User: The target is an HPt domain-containing protein from Candidatus Marinimicrobia.

Target sequence: MTEDYLNDPEFIIIRREYLDDLRAKAPENLASAQAGNFEPVRTFGHNLKGNGTSFGFQRISELGADIEKAAIEGAQDILLDRLPKLIEFLGEVTL

Starting nanobody, numbered sequentially along the chain: EVQLVESGGGLVQAGGSLRLSCVASGITISGYPLAWYRQPPGNERDWVATIIPGFTVYADSVKGRFTVSRDNAKNTLYLQMNSLEPEDTATYYCWDYKNQIWGQGTLVTVSS

Here is the predicted structure of the unmutated complex.
């Protein structure tokens, strides 16, 4: 019952828009992490963590949590691991 | 012309409640996918909830506290916000997915 909405034709369109927005933002956030600018990356991770599962992508929420935590802690090495994994996942998923 | 006009924002103490309105013109909201977003001070817009005919989906941070409803006779979308926290402080926006139109926003400030 709670998962029925994920396959609604109108919500599938909205889910595609969500993915397309992330595809545009994830490389920008990787560049920010490479430059040592972690504050926008923290916000990006926070939003991924809070939204991913609701749009049907638990993996996005999991990566978002890792990204937010790493950005708070200044763990650049973790960010440079996780953001490419997010980009890879976004390239593999299709609706 | 499609317009969305938010209202009902204001100052409220933590634990309080507030109901926001989004009045639509140029569309009939009963058949439209609409959303609430919010933008905390100094941060990017963050998704709050989406309403589609037949169901509503909420962000994890607001589940159980916020409720979206429609009044088709008034062509108005509502956001009932209960158990407000300082972290809910933001400008709240209504979003029309089909026309890609934002409202002008209404400011909610939750004081501790």
């Amino acid at each position: 019952m709670t998962e029925d909405y994920l396959n609604d034709p109108e919500f599938i369109i909205i889910r595609r828009e969500y993915l397309d927005d992330l595809r545009a933002k994830a490389p920008e956030n990787l560049a920010s992490a490479q430059a040592g600018n972690f504050e926008p990356v923290r916000t990006f991770g926070h939003n991924l963590k809070g939204n991913g599962t609701s749009f049907g992508f638990q993996r996005i929420s999991e990566l978002g949590a890792d990204i937010e935590k790493a950005a708070i802690e200044g763990a650049q090495d973790i960010l440079l691991d996780r953001l490419p994994k997010l980009i890879e996942f976004l390239g593999e998923v299709t609706l | 012309e499609v317009q969305l006009v938010e209202s009902g924002g204001g100052l409220v103490q933590a634990g309080g409640s507030l109901r926001l309105s989004c009045v639509a013109s140029g569309i009939t909201i009963s058949g439209y996918p609409l959303a609430w977003y919010r933008q905390p001070p100094g941060n990017e817009r963050d998704w709050v909830a989406t309403i589609i005919p037949g169901f509503t989906v909420y962000a994890d941070s607001v589940k159980g506290r916020f409720t979206v409803s429609r009044d088709n006779a008034k062509n108005t979308l509502y956001l009932q916000m209960n158990s407000l926290e300082p972290e809910d402080t933001a400008t709240y926006y209504c979003w029309d997915y089909k026309n890609q139109i934002w409202g002008q926003g209404t400011l909610v400030t939750v004081s501790s």

All structures and binding effects here are predictions from modelled interfaces, not measurements.

Is binding predicted to survive I52->Y and V57->Y intact?

Advisor: No, it weakens. In CDR2, I52 rests against target F11 and I14, and V57 against target Y5, F11 and S54. Two tyrosines may crowd this patch, but the variant has no reliable pose to confirm that. The starting design remains the incumbent.

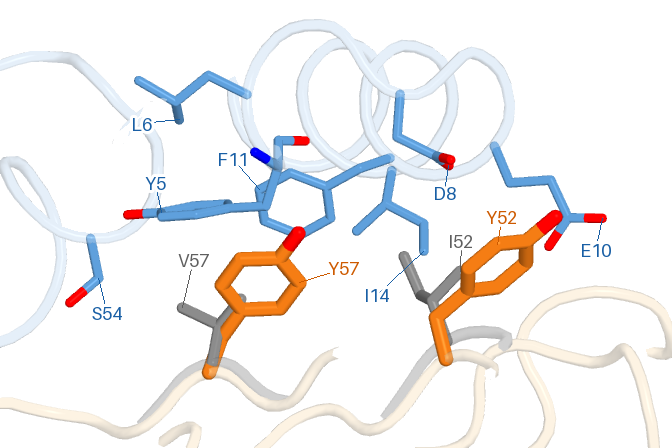
I52->Y and V57->Y (old side chains gray, new orange) overlaid on the earlier pose near target Y5, F11 and I14 (blue). In every panel, a dashed line is a polar contact in that particular model; the text counts only contacts that most of the models share.

User: Do I52->T, F55->Y and Q100->V improve predicted affinity?

Advisor: No, it drops. Binder F55 lies against target Y5, D8 and F11, while Q100 in CDR3 grazes target E17. The new hydroxyls at 52 and 55 may suit this largely nonpolar patch poorly, though the variant's placement is uncertain.

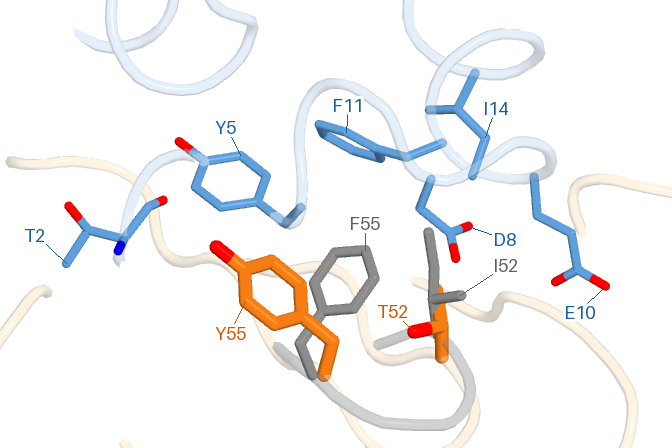
I52->T and F55->Y overlaid on the earlier pose near target Y5, F11 and I14.

User: How do I52->F and Q100->R alter modelled recognition?

Advisor: It worsens. In principle, phenylalanine could pack against target F11 and arginine could pair with target E17, but no dependable pose emerges to support either contact.

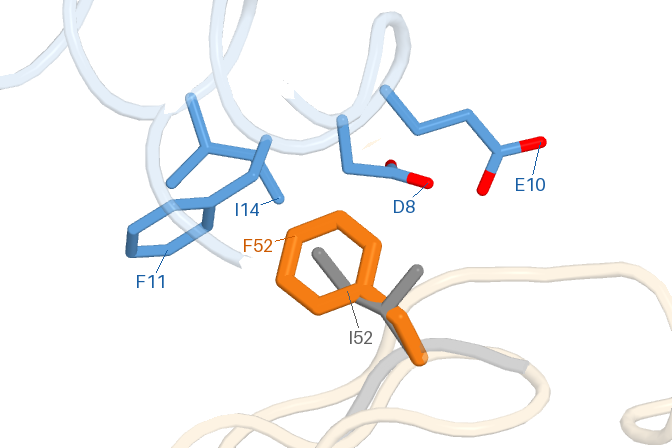
I52->F overlaid on the earlier pose near target F11 and I14.

User: Should I prioritize I52->F, V57->I and Q100->R?

Advisor: No, predicted binding falls. This is the previous pair plus an extra carbon at 57, where valine meets target Y5, F11 and S54. The pose is still unresolved, and the incumbent stays.

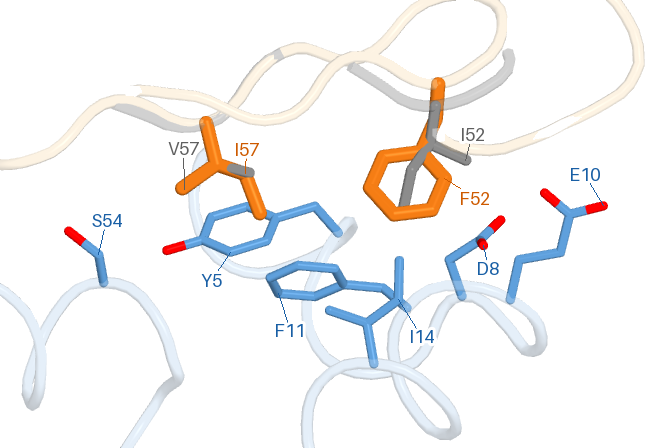
I52->F and V57->I overlaid on the earlier pose near target Y5, F11 and S54.

User: Does modelled binding hold up under F55->I, Y58->V and A59->S?

Advisor: No, it weakens. CDR2 loses two rings: F55, which packs against the target, and Y58, whose backbone hydrogen-bonds to target S54. A59 only brushes target G50, N51 and S54. Without a trustworthy pose, the cause stays open.

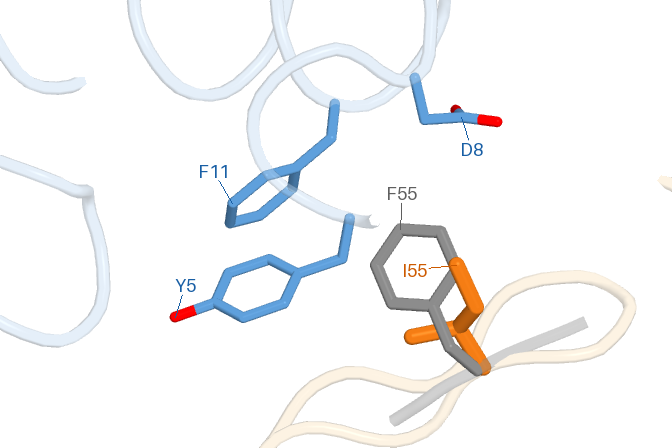
F55->I overlaid on the earlier pose near target Y5, D8 and F11.

User: Is affinity expected to rise with I52->F, P53->R and Q100->R?

Advisor: Yes, greatly, and this becomes the incumbent. Where proline only skimmed target E10, R53 forms salt bridges with target D8 and E10. R100 pairs with target E17, and F52 packs against target D8 and F11, leaving I14. Binder P33 gains contact with target E10, while binder F55 loses target F11.

The other two substitutions ranked worse without P53->R, so it makes the difference in this combination, probably by anchoring a positive charge at the target's acidic patch.

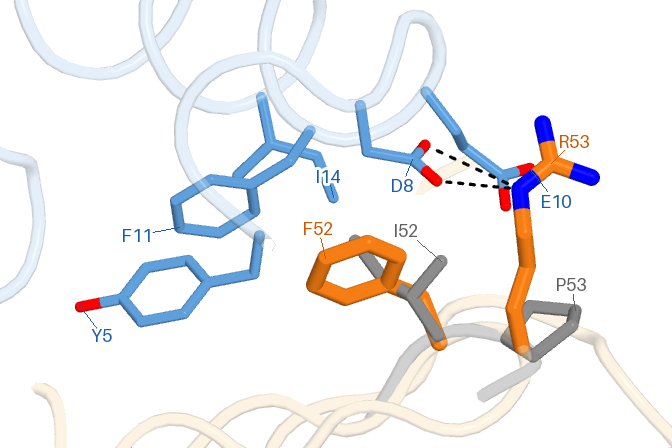
I52->F and P53->R near target D8, E10 and F11.

User: What do R53->N, V57->M and Y58->I do to predicted recognition?

Advisor: It worsens sharply. Neutral asparagine cannot reproduce the salt bridges to target D8 and E10. That is a plausible cause, but the residues facing target S54 change too, and no convincing pose is found.

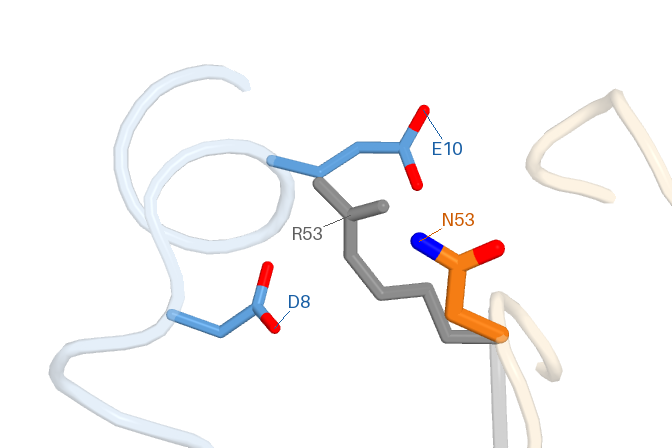
R53->N overlaid on the earlier pose near target D8 and E10.

User: Do T50->N and Y97->W deserve priority?

Advisor: No, computed binding falls, and the nanobody docks differently. T50 lightly touches target F11 and I14, whereas N50 hydrogen-bonds to target N51 and S54. In CDR3, Y97 packs against target I14, whereas W97 meets target N51 and F55. These contacts belong to another pose and do not add to the incumbent's.

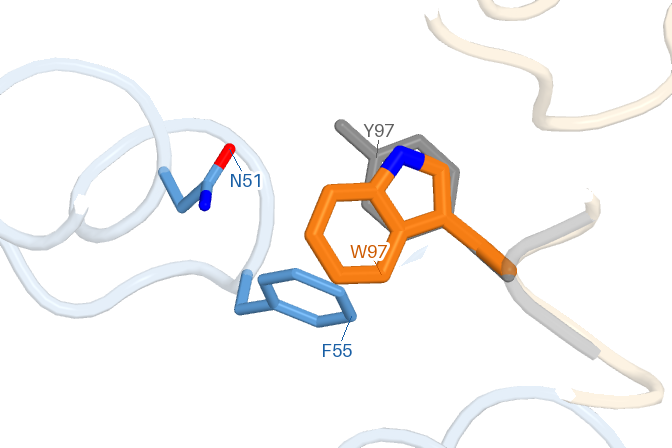
Y97->W near target N51 and F55, with the old binder overlaid on the new pose.

User: Does predicted binding withstand F52->M and Y97->I?

Advisor: No, it weakens greatly. One ring lies against target D8 and F11, the other against target I14. The replacements are hydrophobic but lack flat faces, so shape may matter, though the variant cannot be placed with confidence.

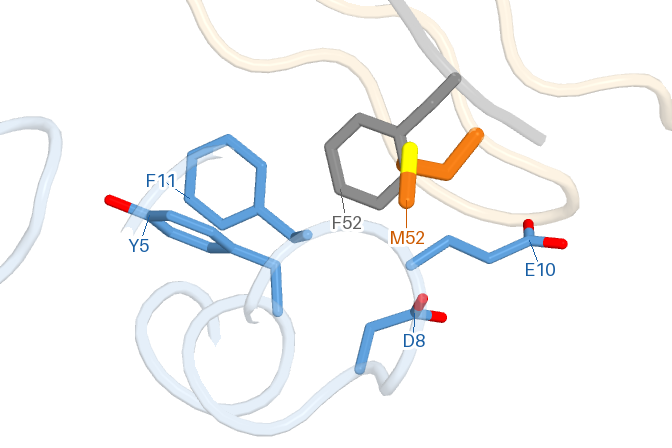
F52->M near target Y5, D8, E10 and F11.

User: Do T50->N and Y58->R raise modelled affinity?

Advisor: No, it drops. N50 packs against target I14, but R58 loses the backbone hydrogen bond to target S54, and binder D60 loses its bond to target G50. Binder R53 trades its salt bridge with target E10 for a backbone hydrogen bond. Loosening around 58 and 60 may outweigh the new packing.

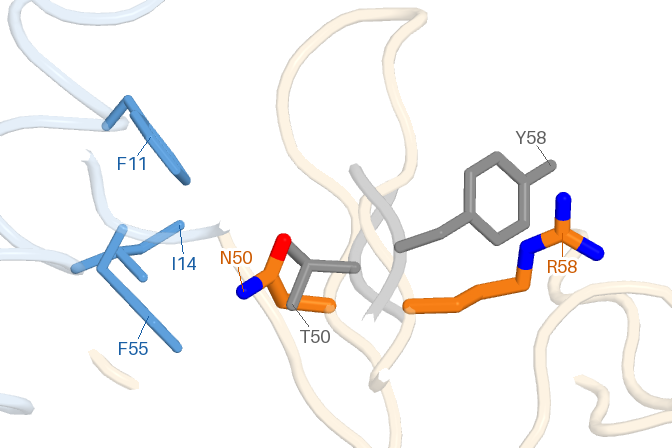
T50->N and Y58->R near target F11, I14 and F55.

User: How is recognition predicted to change with G31->T and G54->T?

Advisor: It improves, making this the incumbent. Position 31 in CDR1 still only grazes target E10, and 54 in CDR2 has no persistent contact before or after. Binder R53 even loses its salt bridge to target E10, keeping the one to D8. Contacts don't explain the gain; replacing flexible glycines may steady the loops.

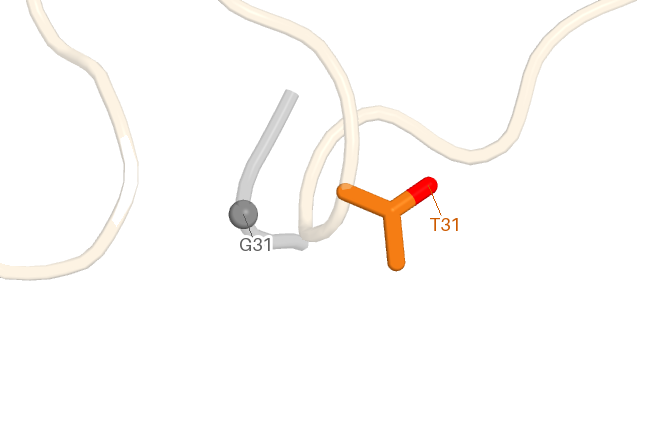
G31->T, with no target residue close enough to draw.

User: Should I put F55->Y, Y58->F and Y97->W high on my list?

Advisor: No, predicted binding falls steeply. Position 55 still meets target Y5, 58 keeps its backbone bond to target S54, and 97 still meets target I14. Binder R53 even adds packing against target E10. The contacts leave this loss unexplained, but aromatic swaps are not automatically safe.

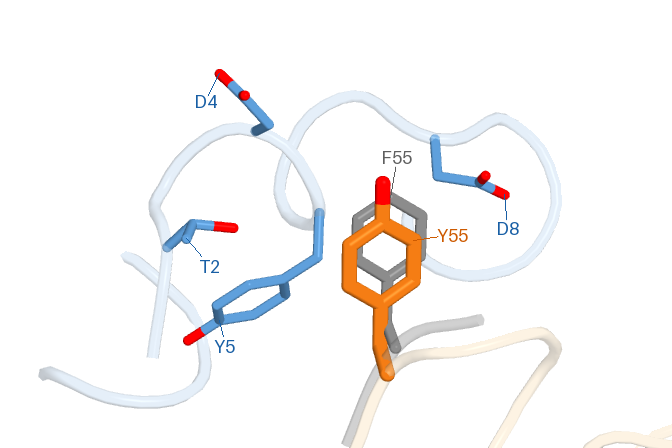
F55->Y near target T2, D4, Y5 and D8.

User: Is binding expected to survive P33->S and V57->I?

Advisor: No, it weakens severely, with no credible pose. P33 in CDR1 rests against target E10, and V57 against target Y5, F11 and S54. Serine may loosen a loop that proline holds rigid, but neither substitution is isolated.

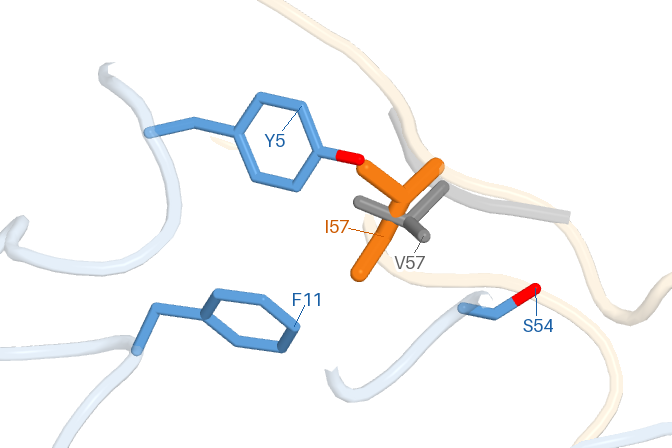
V57->I near target Y5, F11 and S54.

User: Does computed affinity benefit from Y58->Q and Y97->F?

Advisor: No, it drops sharply. Q58 loses the bond to target S54, and F97 only brushes target I14, where tyrosine packed. In the framework, N43 loses packing against target T43, and D46 its hydrogen bond to target N51. The loosening appears to spread beyond the substituted sites.

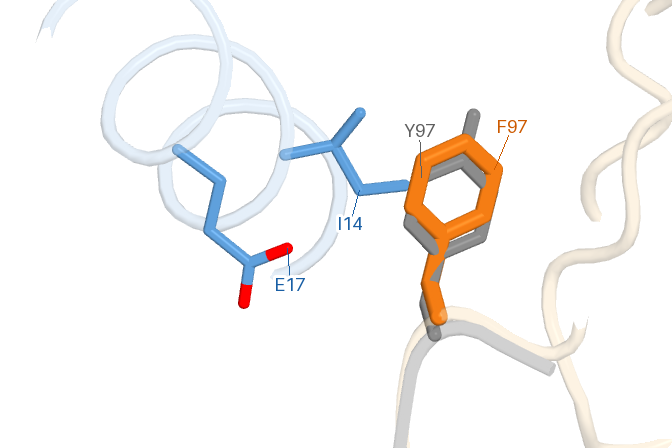
Y97->F near target I14 and E17.

User: How do Y32->R, F55->L and V57->I affect modelled recognition?

Advisor: It is essentially unchanged, so the incumbent stays. Position 32 makes no lasting contact either way, and L55 keeps the packing against target Y5. I57 retains target F11 and trades target Y5 and S54 for target F55. Binder P33 gains target I14, while binder N43 loses target T43 and binder E44 its salt bridge to target K25. Isoleucine at 57 is thus tolerated in this setting.

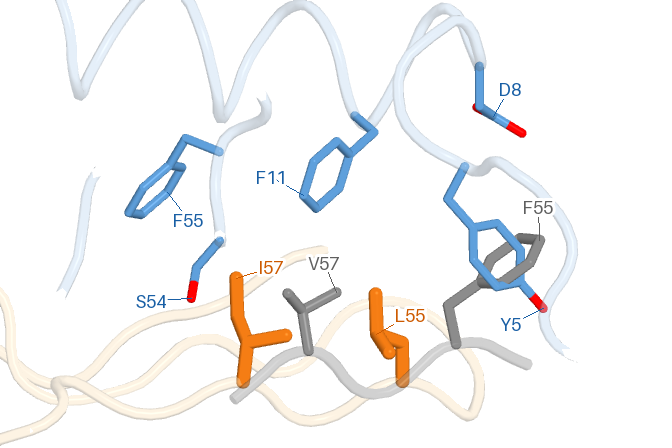
F55->L and V57->I near target Y5, F11 and F55.

User: Are F55->Y, V57->T and Y58->P worth prioritizing?

Advisor: No, expected binding falls a long way, and the pose shifts. Y55 still meets target Y5, but the more polar T57 loses target F11 and only skims Y5 and S54. P58, which has no backbone NH, loses the bond to target S54. Binder N43 and D46 also lose their hydrogen bonds to the target.

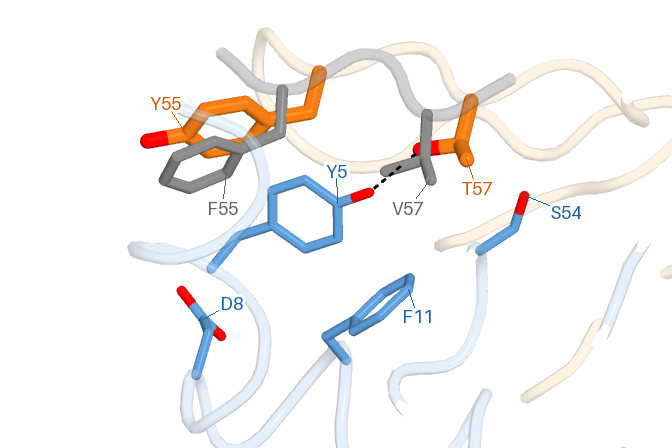
F55->Y and V57->T near target Y5, F11 and S54.

User: Does predicted binding stay intact with T50->A, R53->G and A59->K?

Advisor: No, it weakens greatly, in a different pose. G53 gives up the salt bridge and packing with target D8 and merely grazes target N51. A50 only brushes target I14, and K59 loses alanine's light contact around target G50. Losing the charged anchor plausibly contributes.

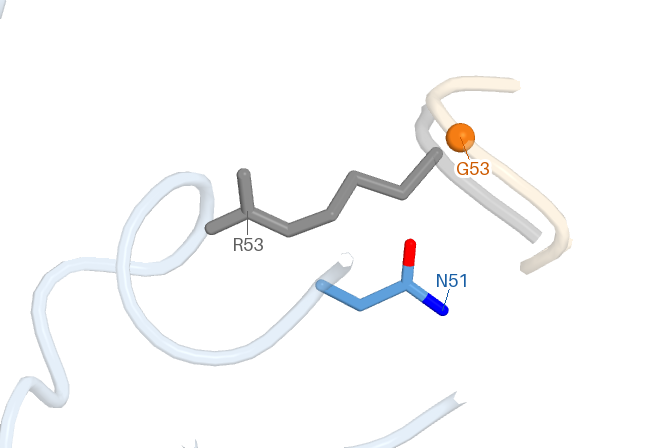
R53->G near target N51, with the old binder overlaid on the new pose.

User: Do T31->A, P33->V and Y58->F increase predicted affinity?

Advisor: No, it drops steeply. A31 loses a faint contact with target E10, yet V33 packs against both target E10 and I14, F58 keeps its backbone bond, and binder R53 regains its salt bridge to target E10. The contacts don't account for the decline.

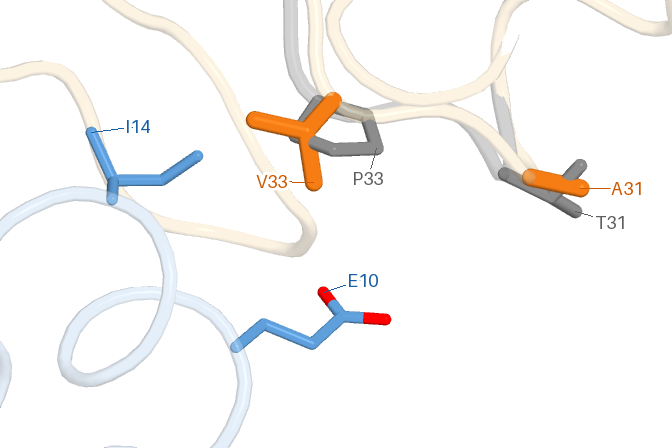
T31->A and P33->V near target E10 and I14.

User: Which design is best overall, and what does this target want?

Advisor: The best carries G31->T, I52->F, P53->R, G54->T and Q100->R. It is predicted to bind far better than the start, with a moderately confident interface.

Its sequence: EVQLVESGGGLVQAGGSLRLSCVASGITISTYPLAWYRQPPGNERDWVATIFRTFTVYADSVKGRFTVSRDNAKNTLYLQMNSLEPEDTATYYCWDYKNRIWGQGTLVTVSS

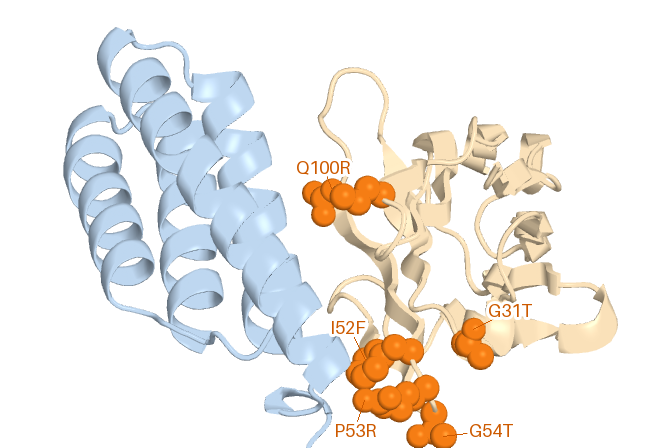
The final complex, target pale blue and binder pale orange, with side chains that differ from the start as orange spheres.

The predictions favor positive charges facing the target's acidic residues: R53 at D8, K98 at E10 and R100 at E17, with the clearest evidence for R53. They favor nonpolar packing around target Y5, F11 and I14, supplied by binder F52, F55, V57 and Y97; leucine at 55 and isoleucine at 57 are tolerated in one combination. The paired threonines at 31 and 54 help for uncertain reasons.

Binder Y58 and D60 make backbone bonds to target S54 and G50. Framework N43, E44, D46 and W47 also contact the target, with W47 against target N51, S54 and F55, but none of these four is varied.

The predictions argue against removing the charge at 53, putting tyrosine at 55, or replacing P33, Y58 or Y97. Each comes only alongside other substitutions, so these warnings apply most firmly to the combinations tried.